# A minibinder against an amidophosphoribosyltransferase-like protein

A leucine on one of the target's helices sits in the middle of this site, with basic side chains to one side and a loop carrying two prolines to the other. The target is an amidophosphoribosyltransferase-like protein from Candidatus Moranbacteria, possibly a single domain of it, and the binder has 93 residues. Every structure and binding outcome here is a computer prediction, not a measurement.

Target sequence: MIGKIKKIILDTLFPVICLGCRKNDCWLCEECFRGIPLRREQICPACENKTTVSGFLCISCQTGRKFLLDALISSVSYENQNVKKMVHYFKYRFVFSLSEPLARLQTKALLSHHIPLPRAIIPVPLHPRRLRWRGFNQALLLAEYISQNLAPPLKIPVLDILERRKYNKPQMELGNYQDRLENVRNLFKMRSGAVFDNIKGKTVYLIDDIATTGATLEECAKTLKESGVKKVIAVVIARQTLKK

Starting binder: QNTFKVTAEITDKDDNKPKTYEKEGEVSDDTEDIATFGRSVLQGILKELDPYLKKPNVSFNAKVKAKDPSPEAKKIAKEIAKSLIAAIEIYII

Here is the predicted structure of the unmutated complex.
Amino acid sequence: MIGKIKKIILDTLFPVICLGCRKNDCWLCEECFRGIPLRREQICPACENKTTVSGFLCISCQTGRKFLLDALISSVSYENQNVKKMVHYFKYRFVFSLSEPLARLQTKALLSHHIPLPRAIIPVPLHPRRLRWRGFNQALLLAEYISQNLAPPLKIPVLDILERRKYNKPQMELGNYQDRLENVRNLFKMRSGAVFDNIKGKTVYLIDDIATTGATLEECAKTLKESGVKKVIAVVIARQTLKK
Amino acid sequence: QNTFKVTAEITDKDDNKPKTYEKEGEVSDDTEDIATFGRSVLQGILKELDPYLKKPNVSFNAKVKAKDPSPEAKKIAKEIAKSLIAAIEIYII
């Protein structure tokens, strides 16, 4: 009885309505979901200037620099208002059920691109402080949906094997340029006791919600490739463009 | 390893002419190989038939046949069909 009364009060004060059309009893109805176009054009994650097939590195970035993230797929445009609203509610209003429509957009994008299936799906870790405040990792929820839905009957394992280092010193406290480069380069590590022998020499997908640049994803890719992974393909809901 | 033929049909209720797609491939009983072939068929369907998939009130049907029928081949054919149908359902919704 007390649980039912608490639910009625919460449902009255915080109604579940479609973020697109305001219909009752859903966060995004099928019509509003169907209206979100997939992003067809992808850009090189390294130079961010050239359109490429399925977001792989362009030829010059493959040969001219060490960029370890092999591809970045952006599923939809961040400029879509329903995407913006869903992401905001998912990340900052703690609407966990939005992981399903958001991860479905990522799954639809993956299905529309000619890329190999992964041996595993790896979520980008949330900073430990943020995890304590939010109580969940958004990327893990997205990865779990993609794991179950990308290639049934195959259930692609989710490996939560990356860990963000707890603190990096502010760059002003680092004494020289090489220390600053190493500090940025070492943002992530493998979790202690992580089992990852199955992914050595294989392709993995790296899952996150929003990317502004490829920098966080590149650092994750560096850690994974140092552990023997062959290819790292990142998939995000959208890229939030700040400025050229 | 056996050869499997997929025939996919998209029927629009407002237009009774079905649009079809066919693909053959060798597929083992390995789950990863089955999913990879299903994905390959899906890519062909999306390339040729995407506009028809976006229409309202369309139906999708897929038939999978093995060149060398057997109980094992029928099991693999069923898994290929399930993989393809699941992906189509996610994609069109």
């Amino acid at each position: 009885m007390i649980g039912k009364i608490k639910k009625i009060i919460l449902d009255t004060l915080f109604p579940v309505i479609c973020l697109g059309c305001r219909k009752n009893d859903c966060w995004l109805c099928e019509e509003c979901f169907r209206g979100i176009p997939l992003r067809r054009e992808q850009i090189c994650p390294a130079c961010e200037n050239k359109t490429t097939v399925s977001g792989f590195l362009c030829i010059s970035c493959q040969t001219g620099r060490k960029f370890l993230l092999d591809a970045l797929i952006s599923s939809v445009s961040y400029e879509n208002q329903n995407v913006k609203k869903m992401v905001h509610y998912f990340k900052y209003r703690f609407v966990f059920s939005l992981s399903e429509p958001l991860a479905r957009l990522q799954t639809k994008a993956l299905l529309s691109h000619h890329i190999p299936l992964p041996r595993a799906i790896i979520p980008v870790p949330l900073h430990p402080r943020r995890l304590r405040w939010r109580g969940f990792n958004q990327a893990l929820l997205l990865a779990e949906y993609i794991s179950q839905n990308l290639a049934p009957p195959l259930k692609i394992p989710v490996l939560d094997i990356l860990e963000r280092r707890k603190y990096n010193k502010p760059q002003m406290e680092l004494g020289n340029y090489q220390d600053r480069l190493e500090n940025v380069r070492n943002l992530f590590k493998m979790r202690s006791g992580a089992v990852f022998d199955n992914i050595k020499g294989k392709t993995v997908y790296l899952i996150d919600d929003i990317a502004t640049t490829g920098a966080t994803l590149e650092e994750c890719a560096k850690t994974l490739k140092e552990s023997g992974v062959k290819k790292v393909i990142a998939v995000v809901i959208a890229r939030q463009t700040l400025k050229k | 390893q056996n050869t499997f033929k997929v025939t996919a049909e998209i029927t629009d209720k407002d237009d009774n002419k079905p649009k079809t797609y066919e693909k053959e491939g060798e597929v083992s009983d390995d789950t990863e190989d089955i999913a990879t072939f299903g994905r390959s068929v899906l890519q062909g369907i999306l390339k040729e038939l995407d506009p028809y998939l976006k229409k309202p009130n369309v139906s999708f049907n897929a038939k999978v046949k093995a060149k060398d029928p057997s109980p094992e081949a029928k099991k693999i054919a069923k898994e290929i069909a399930k993989s393809l149908i699941a992906a189509i359902e996610i994609y069109i919704i």

The binder approaches with two helices. On the first, T31, E32 and A35 rest on the target's proline loop, while L42 and Q43 meet the central leucine, L111. On the second, S83 and A86 meet the target's P152, and I90 lies against its T107, L111 and N149.

Substitutions are always in the binder. Each variant is built on, and compared with, the best design so far, called the baseline.

## The two helical faces

Is Y91->F a favourable change for binding the target? It is predicted to be neutral, and the baseline stays. On the second helix, Y91 only grazes the target's L38, K108 and S112, whereas phenylalanine, lacking the hydroxyl, packs against K108 and L111. Binder R39 and I90 gain contacts too, but E32 loses its salt bridge to target R119, so gains and losses may cancel.

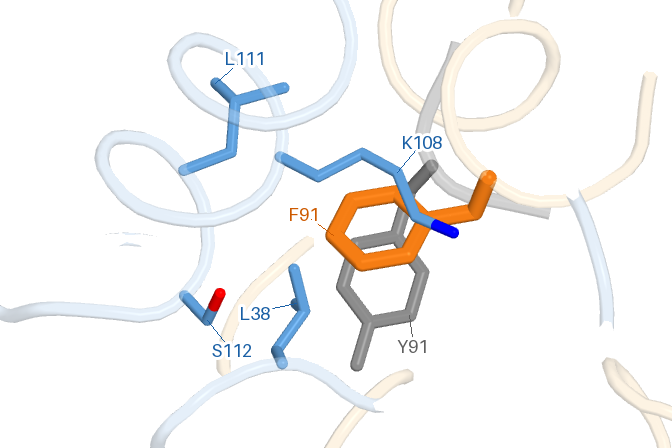
Y91->F beside target L38, K108, L111 and S112, with the old side chain gray, the new one orange and target residues blue. These views use one predicted model apiece and draw its polar contacts as dashes; some don't hold up in repeat predictions, and the text doesn't count them.

Which is expected to bind more tightly, the E32->Q/R39->L/Q43->I variant or the baseline? The baseline, by a wide margin. In its first helix, E32 pairs with the target's R119, while R39 and Q43 hydrogen-bond to the target backbone at L110 and L111. The variant cannot be placed reliably on the target. Giving up these polar links together may be too costly, but no single substitution can be blamed.

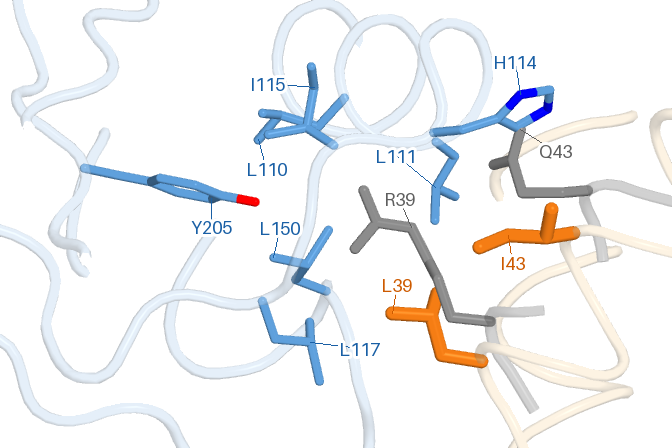
R39->L and Q43->I near target L110, L111, H114 and L117.

How does the E79->F variant bind compared with the baseline? Far more weakly, in the prediction, and it is dropped. E79, on the second helix, merely brushes the target's P153. An aromatic ring can stack well on proline, yet this variant has no dependable bound arrangement, and the faint original contact does not explain why.

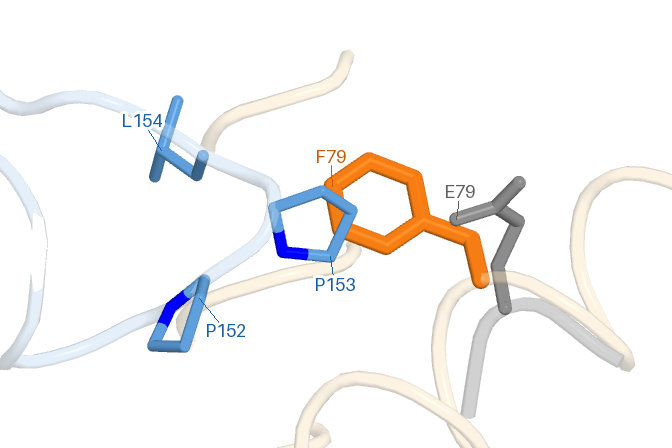
E79->F near target P152, P153 and L154.

Would Q43->F/L46->I/Y91->R count as affinity-maturing? No, predicted affinity erodes sharply, and the baseline stands. Q43 bonds to the backbone of target L111 and leans on H114, while L46 and Y91 make only glancing contacts around S112. No trustworthy complex emerges. Phenylalanine cannot replace the glutamine's hydrogen bond, and arginine brings positive charge near target K108; either could contribute.

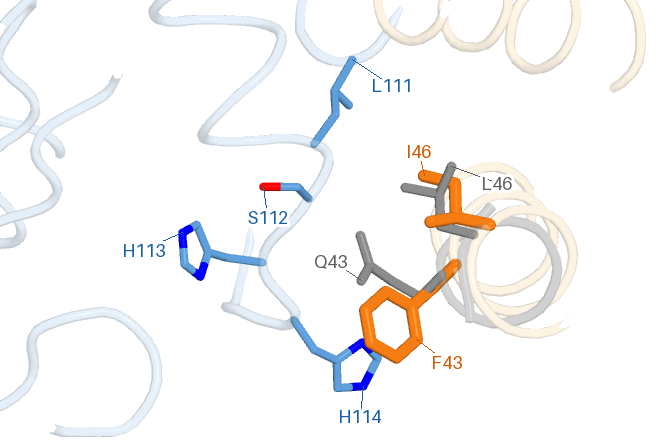
Q43->F and L46->I near target L111, S112, H113 and H114.

## The C-terminus and its neighbours

Is I93->N favourable for binding? Yes, it is predicted to be, and it enters the baseline. The terminal isoleucine hovers near the target's E30, F33, R34, R104 and K108 without settling on any. N93 makes a backbone hydrogen bond to R104, and binder Y91 now packs on target L111 and S112, although A86 slips off P152. A small polar residue plausibly suits these charged surroundings better.

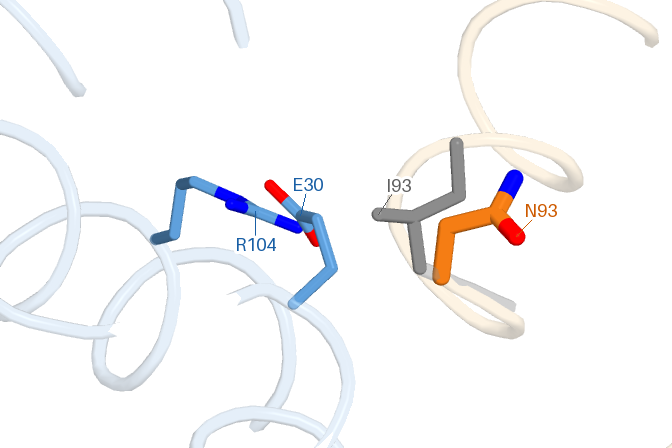
I93->N beside target E30 and R104.

With N93 in place, which should bind more tightly, the Y91->F variant or the baseline? The baseline is predicted to, so tyrosine stays. Y91 now rests against the target's L111 and S112, whereas F91 only skims K108 and S112. The same substitution was neutral earlier, which suggests that its value depends on how neighbouring residues seat the ring.

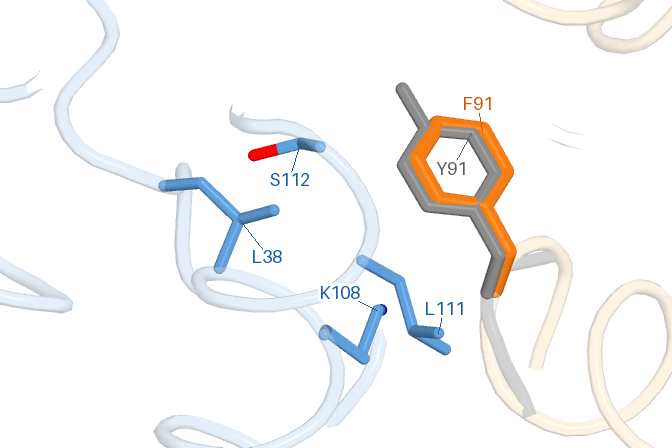
Y91->F near target L38, K108, L111 and S112.

How does the N93->W variant compare with the baseline? Its modelled binding is weaker, and asparagine is retained. Tryptophan keeps the backbone hydrogen bond to target R104 but adds no packing, and binder Y91 loses its contact with target S112. The large ring seems to find no useful seat on this polar rim.

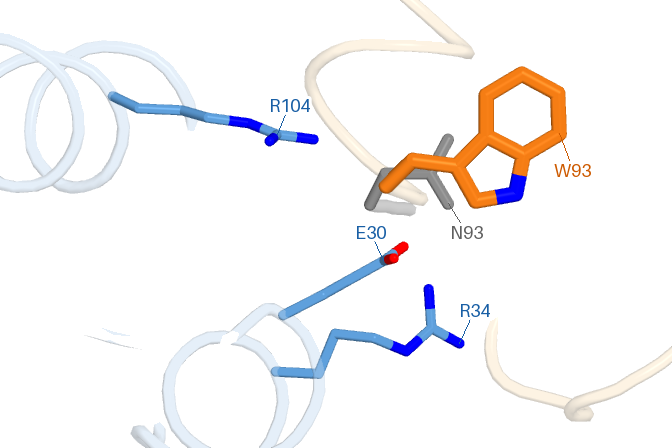
N93->W near target E30, R34 and R104.

## The second helix, from proline loop to basic rim

Would A86->R mature affinity? No, computed affinity stays about flat, and alanine remains. In this baseline A86 hardly reaches the target's P152. The longer arginine lies against that proline and hydrogen-bonds to N149, but binder Y91 loses its packing on target L111. The peripheral gain may simply offset the central loss.

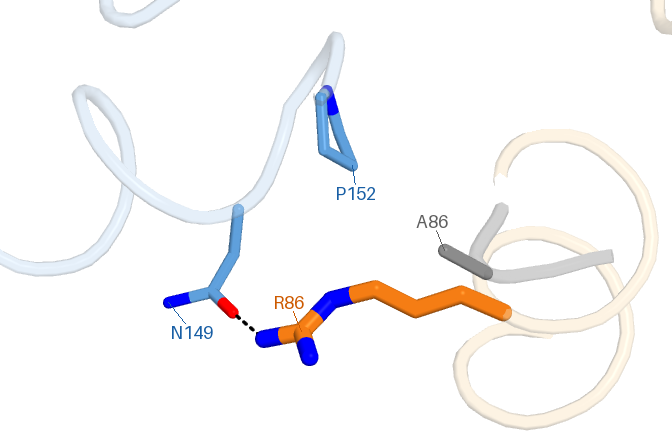
A86->R beside target N149 and P152.

Is A87->L a favourable change? Yes, the prediction improves, and L87 joins the baseline. Alanine scarcely touches the target's L111, while leucine spans L111 and P152, probably filling a hydrophobic gap between them. Nearby contacts reshuffle: binder R39 gains packing on target L150 and A151 but loses a hydrogen bond to the I115 backbone, A86 regains P152, and I90 and Y91 give up some packing.

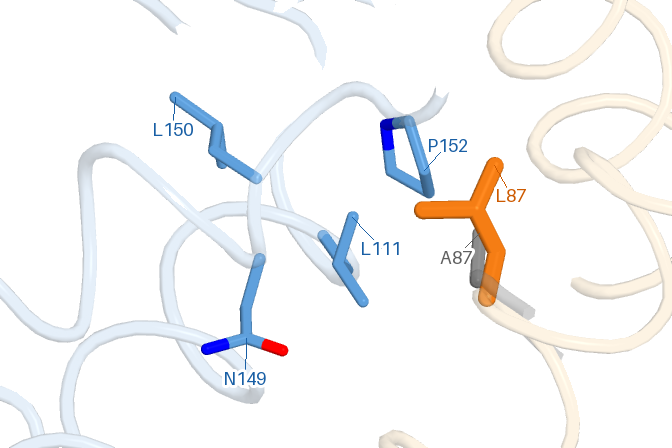
A87->L among target L111, N149, L150 and P152.

Which is expected to hold the target more tightly, the N93->D variant or the baseline? The baseline, by far. Here N93 hydrogen-bonds to the target's R34. D93 trades that for a backbone bond to R104, which binder E89 and I90 also pick up. An acid looks attractive beside two arginines, but no salt bridge appears. Repulsion from target E30 is conceivable, though the contacts do not account for so large a drop.

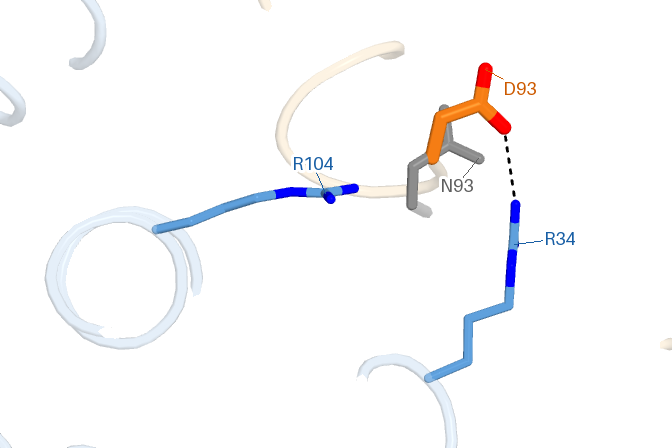
N93->D beside target R34 and R104.

How does the S83->A/I90->L/Y91->F variant bind relative to the baseline? It is predicted to bind more tightly, and all three substitutions carry forward. A83 replaces a hydrogen bond to the backbone of target P152 with packing on that proline. Position 90 exchanges packing on target N149 for a backbone bond to R104. F91 keeps tyrosine's contact with L111 and packs on K108 instead of bonding to it. Binder R39 also recovers its bond to the target's I115 backbone while leaving L150 and A151. The gain belongs to the combination, since Y91->F alone did not help in earlier backgrounds.

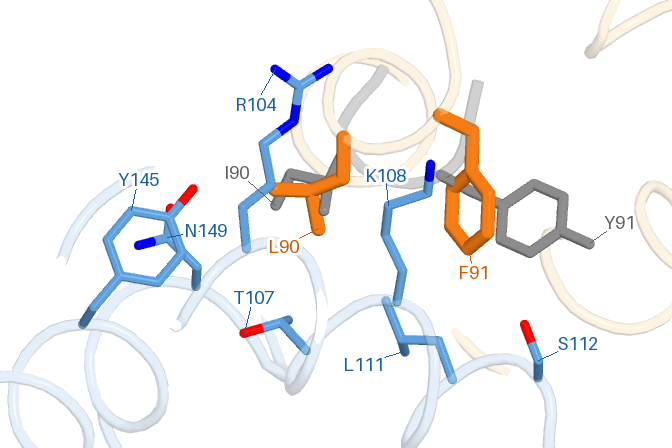
I90->L and Y91->F near target R104, K108, L111, Y145 and N149.

## The hydrophobic patch and its margins

Would I34->A/R39->M/I92->L be affinity-maturing? No, it causes a large predicted loss and is discarded. Shortening I34 on the first helix removes its packing on the target's P153. M39 keeps arginine's contacts with L111 and L117 and adds L150, but cannot bond to the I115 backbone. Near the terminus, I92 grazes R104, whereas L92 makes a backbone bond to R34. Despite new packing on target L117 and L154, binder T31 and A83 leave the prolines and Q43 loses its bond to L111. A loosened grip on the prolines is one possible cause.

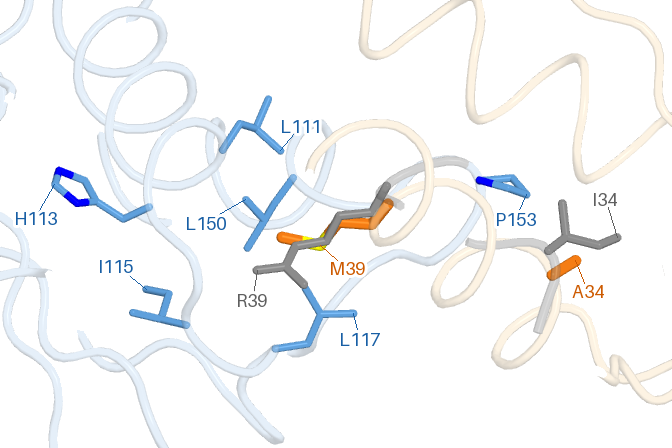
R39->M and I34->A near target L111, I115, L117, L150 and P153.

Is K65->Q favourable for binding? It is predicted to be neither helpful nor harmful, and lysine stays. This position lies on the binder's third strand, where neither side chain makes lasting contact with the target, so removing the charge probably matters little.

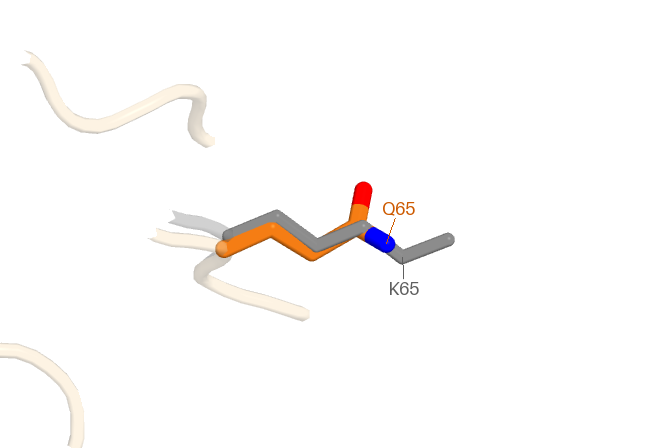
K65->Q, with no target residue close enough to be drawn.

Which should bind more tightly, the K54->W/L90->Y variant or the baseline? The prediction strongly favours the baseline, which is kept. W54, on the first helix, removes a positive charge close to the target's R40 but makes little contact. Where L90 has a backbone bond to target R104, Y90 packs on R104, T107, K108 and L111 and hydrogen-bonds to K108 and Y145. These richer contacts do not explain the loss, and the two substitutions cannot be separated.

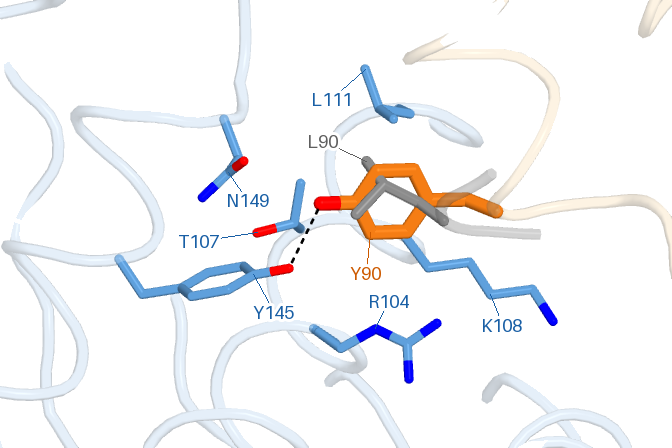
L90->Y among target R104, T107, K108, L111, Y145 and N149.

How does the T36->L/R39->I variant compare with the baseline? Its predicted binding is tighter, and both substitutions are adopted. T36 has no lasting target contact, whereas L36 packs on L117. I39 gives up arginine's bond to the target's I115 backbone, keeps L111 and L117, and adds A151. Binder E32 also settles on target L154. Together the new side chains plausibly cover the hydrophobic patch better, but leucine and methionine at 39 appeared in much poorer combinations, so hydrophobicity there is no guarantee.

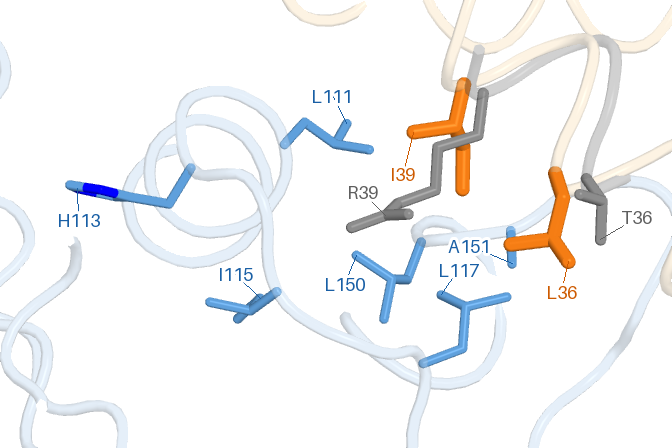
R39->I and T36->L near target L111, I115, L117, L150 and A151.

## What the target wants

The best design overall carries T36->L/R39->I/S83->A/A87->L/I90->L/Y91->F/I93->N. Its predicted binding is far better than that of the start, and its interface is modelled with confidence.

Final binder: QNTFKVTAEITDKDDNKPKTYEKEGEVSDDTEDIALFGISVLQGILKELDPYLKKPNVSFNAKVKAKDPSPEAKKIAKEIAKALIALIELFIN

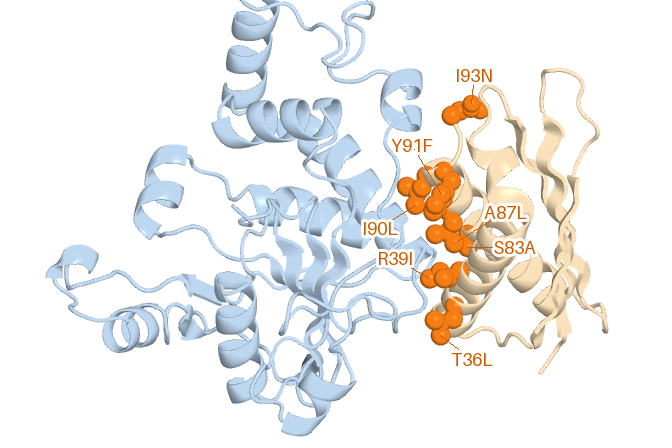
The final complex, with the target pale blue, the binder pale orange and side chains that differ from the start as orange spheres.

The predictions favour a hydrophobic collar around target L111, built from binder I39, L42, L87 and F91, with L36 and I39 covering target L117. The target's P152, P153 and L154 take mostly small or aliphatic partners: T31, I34, A83, A86 and L87, along with E32. Binder L90 packs on target Y145 and makes a backbone bond to R104. Leucine at 87 and asparagine at 93 have the clearest support, since each improves the prediction alone.

Polar groups are favoured at the edges. Binder Q43 hydrogen-bonds to H114 and the backbone of L111 and H113 on the target, and the terminus does best with a small, neutral amide.

The predictions argue against phenylalanine at 79 and tryptophan or aspartate at 93. Replacing Q43, trimming I34, or introducing W54 and Y90 also warrants caution, although these fare badly only in combinations and are never tested alone. Extra contacts do not by themselves mean tighter predicted binding.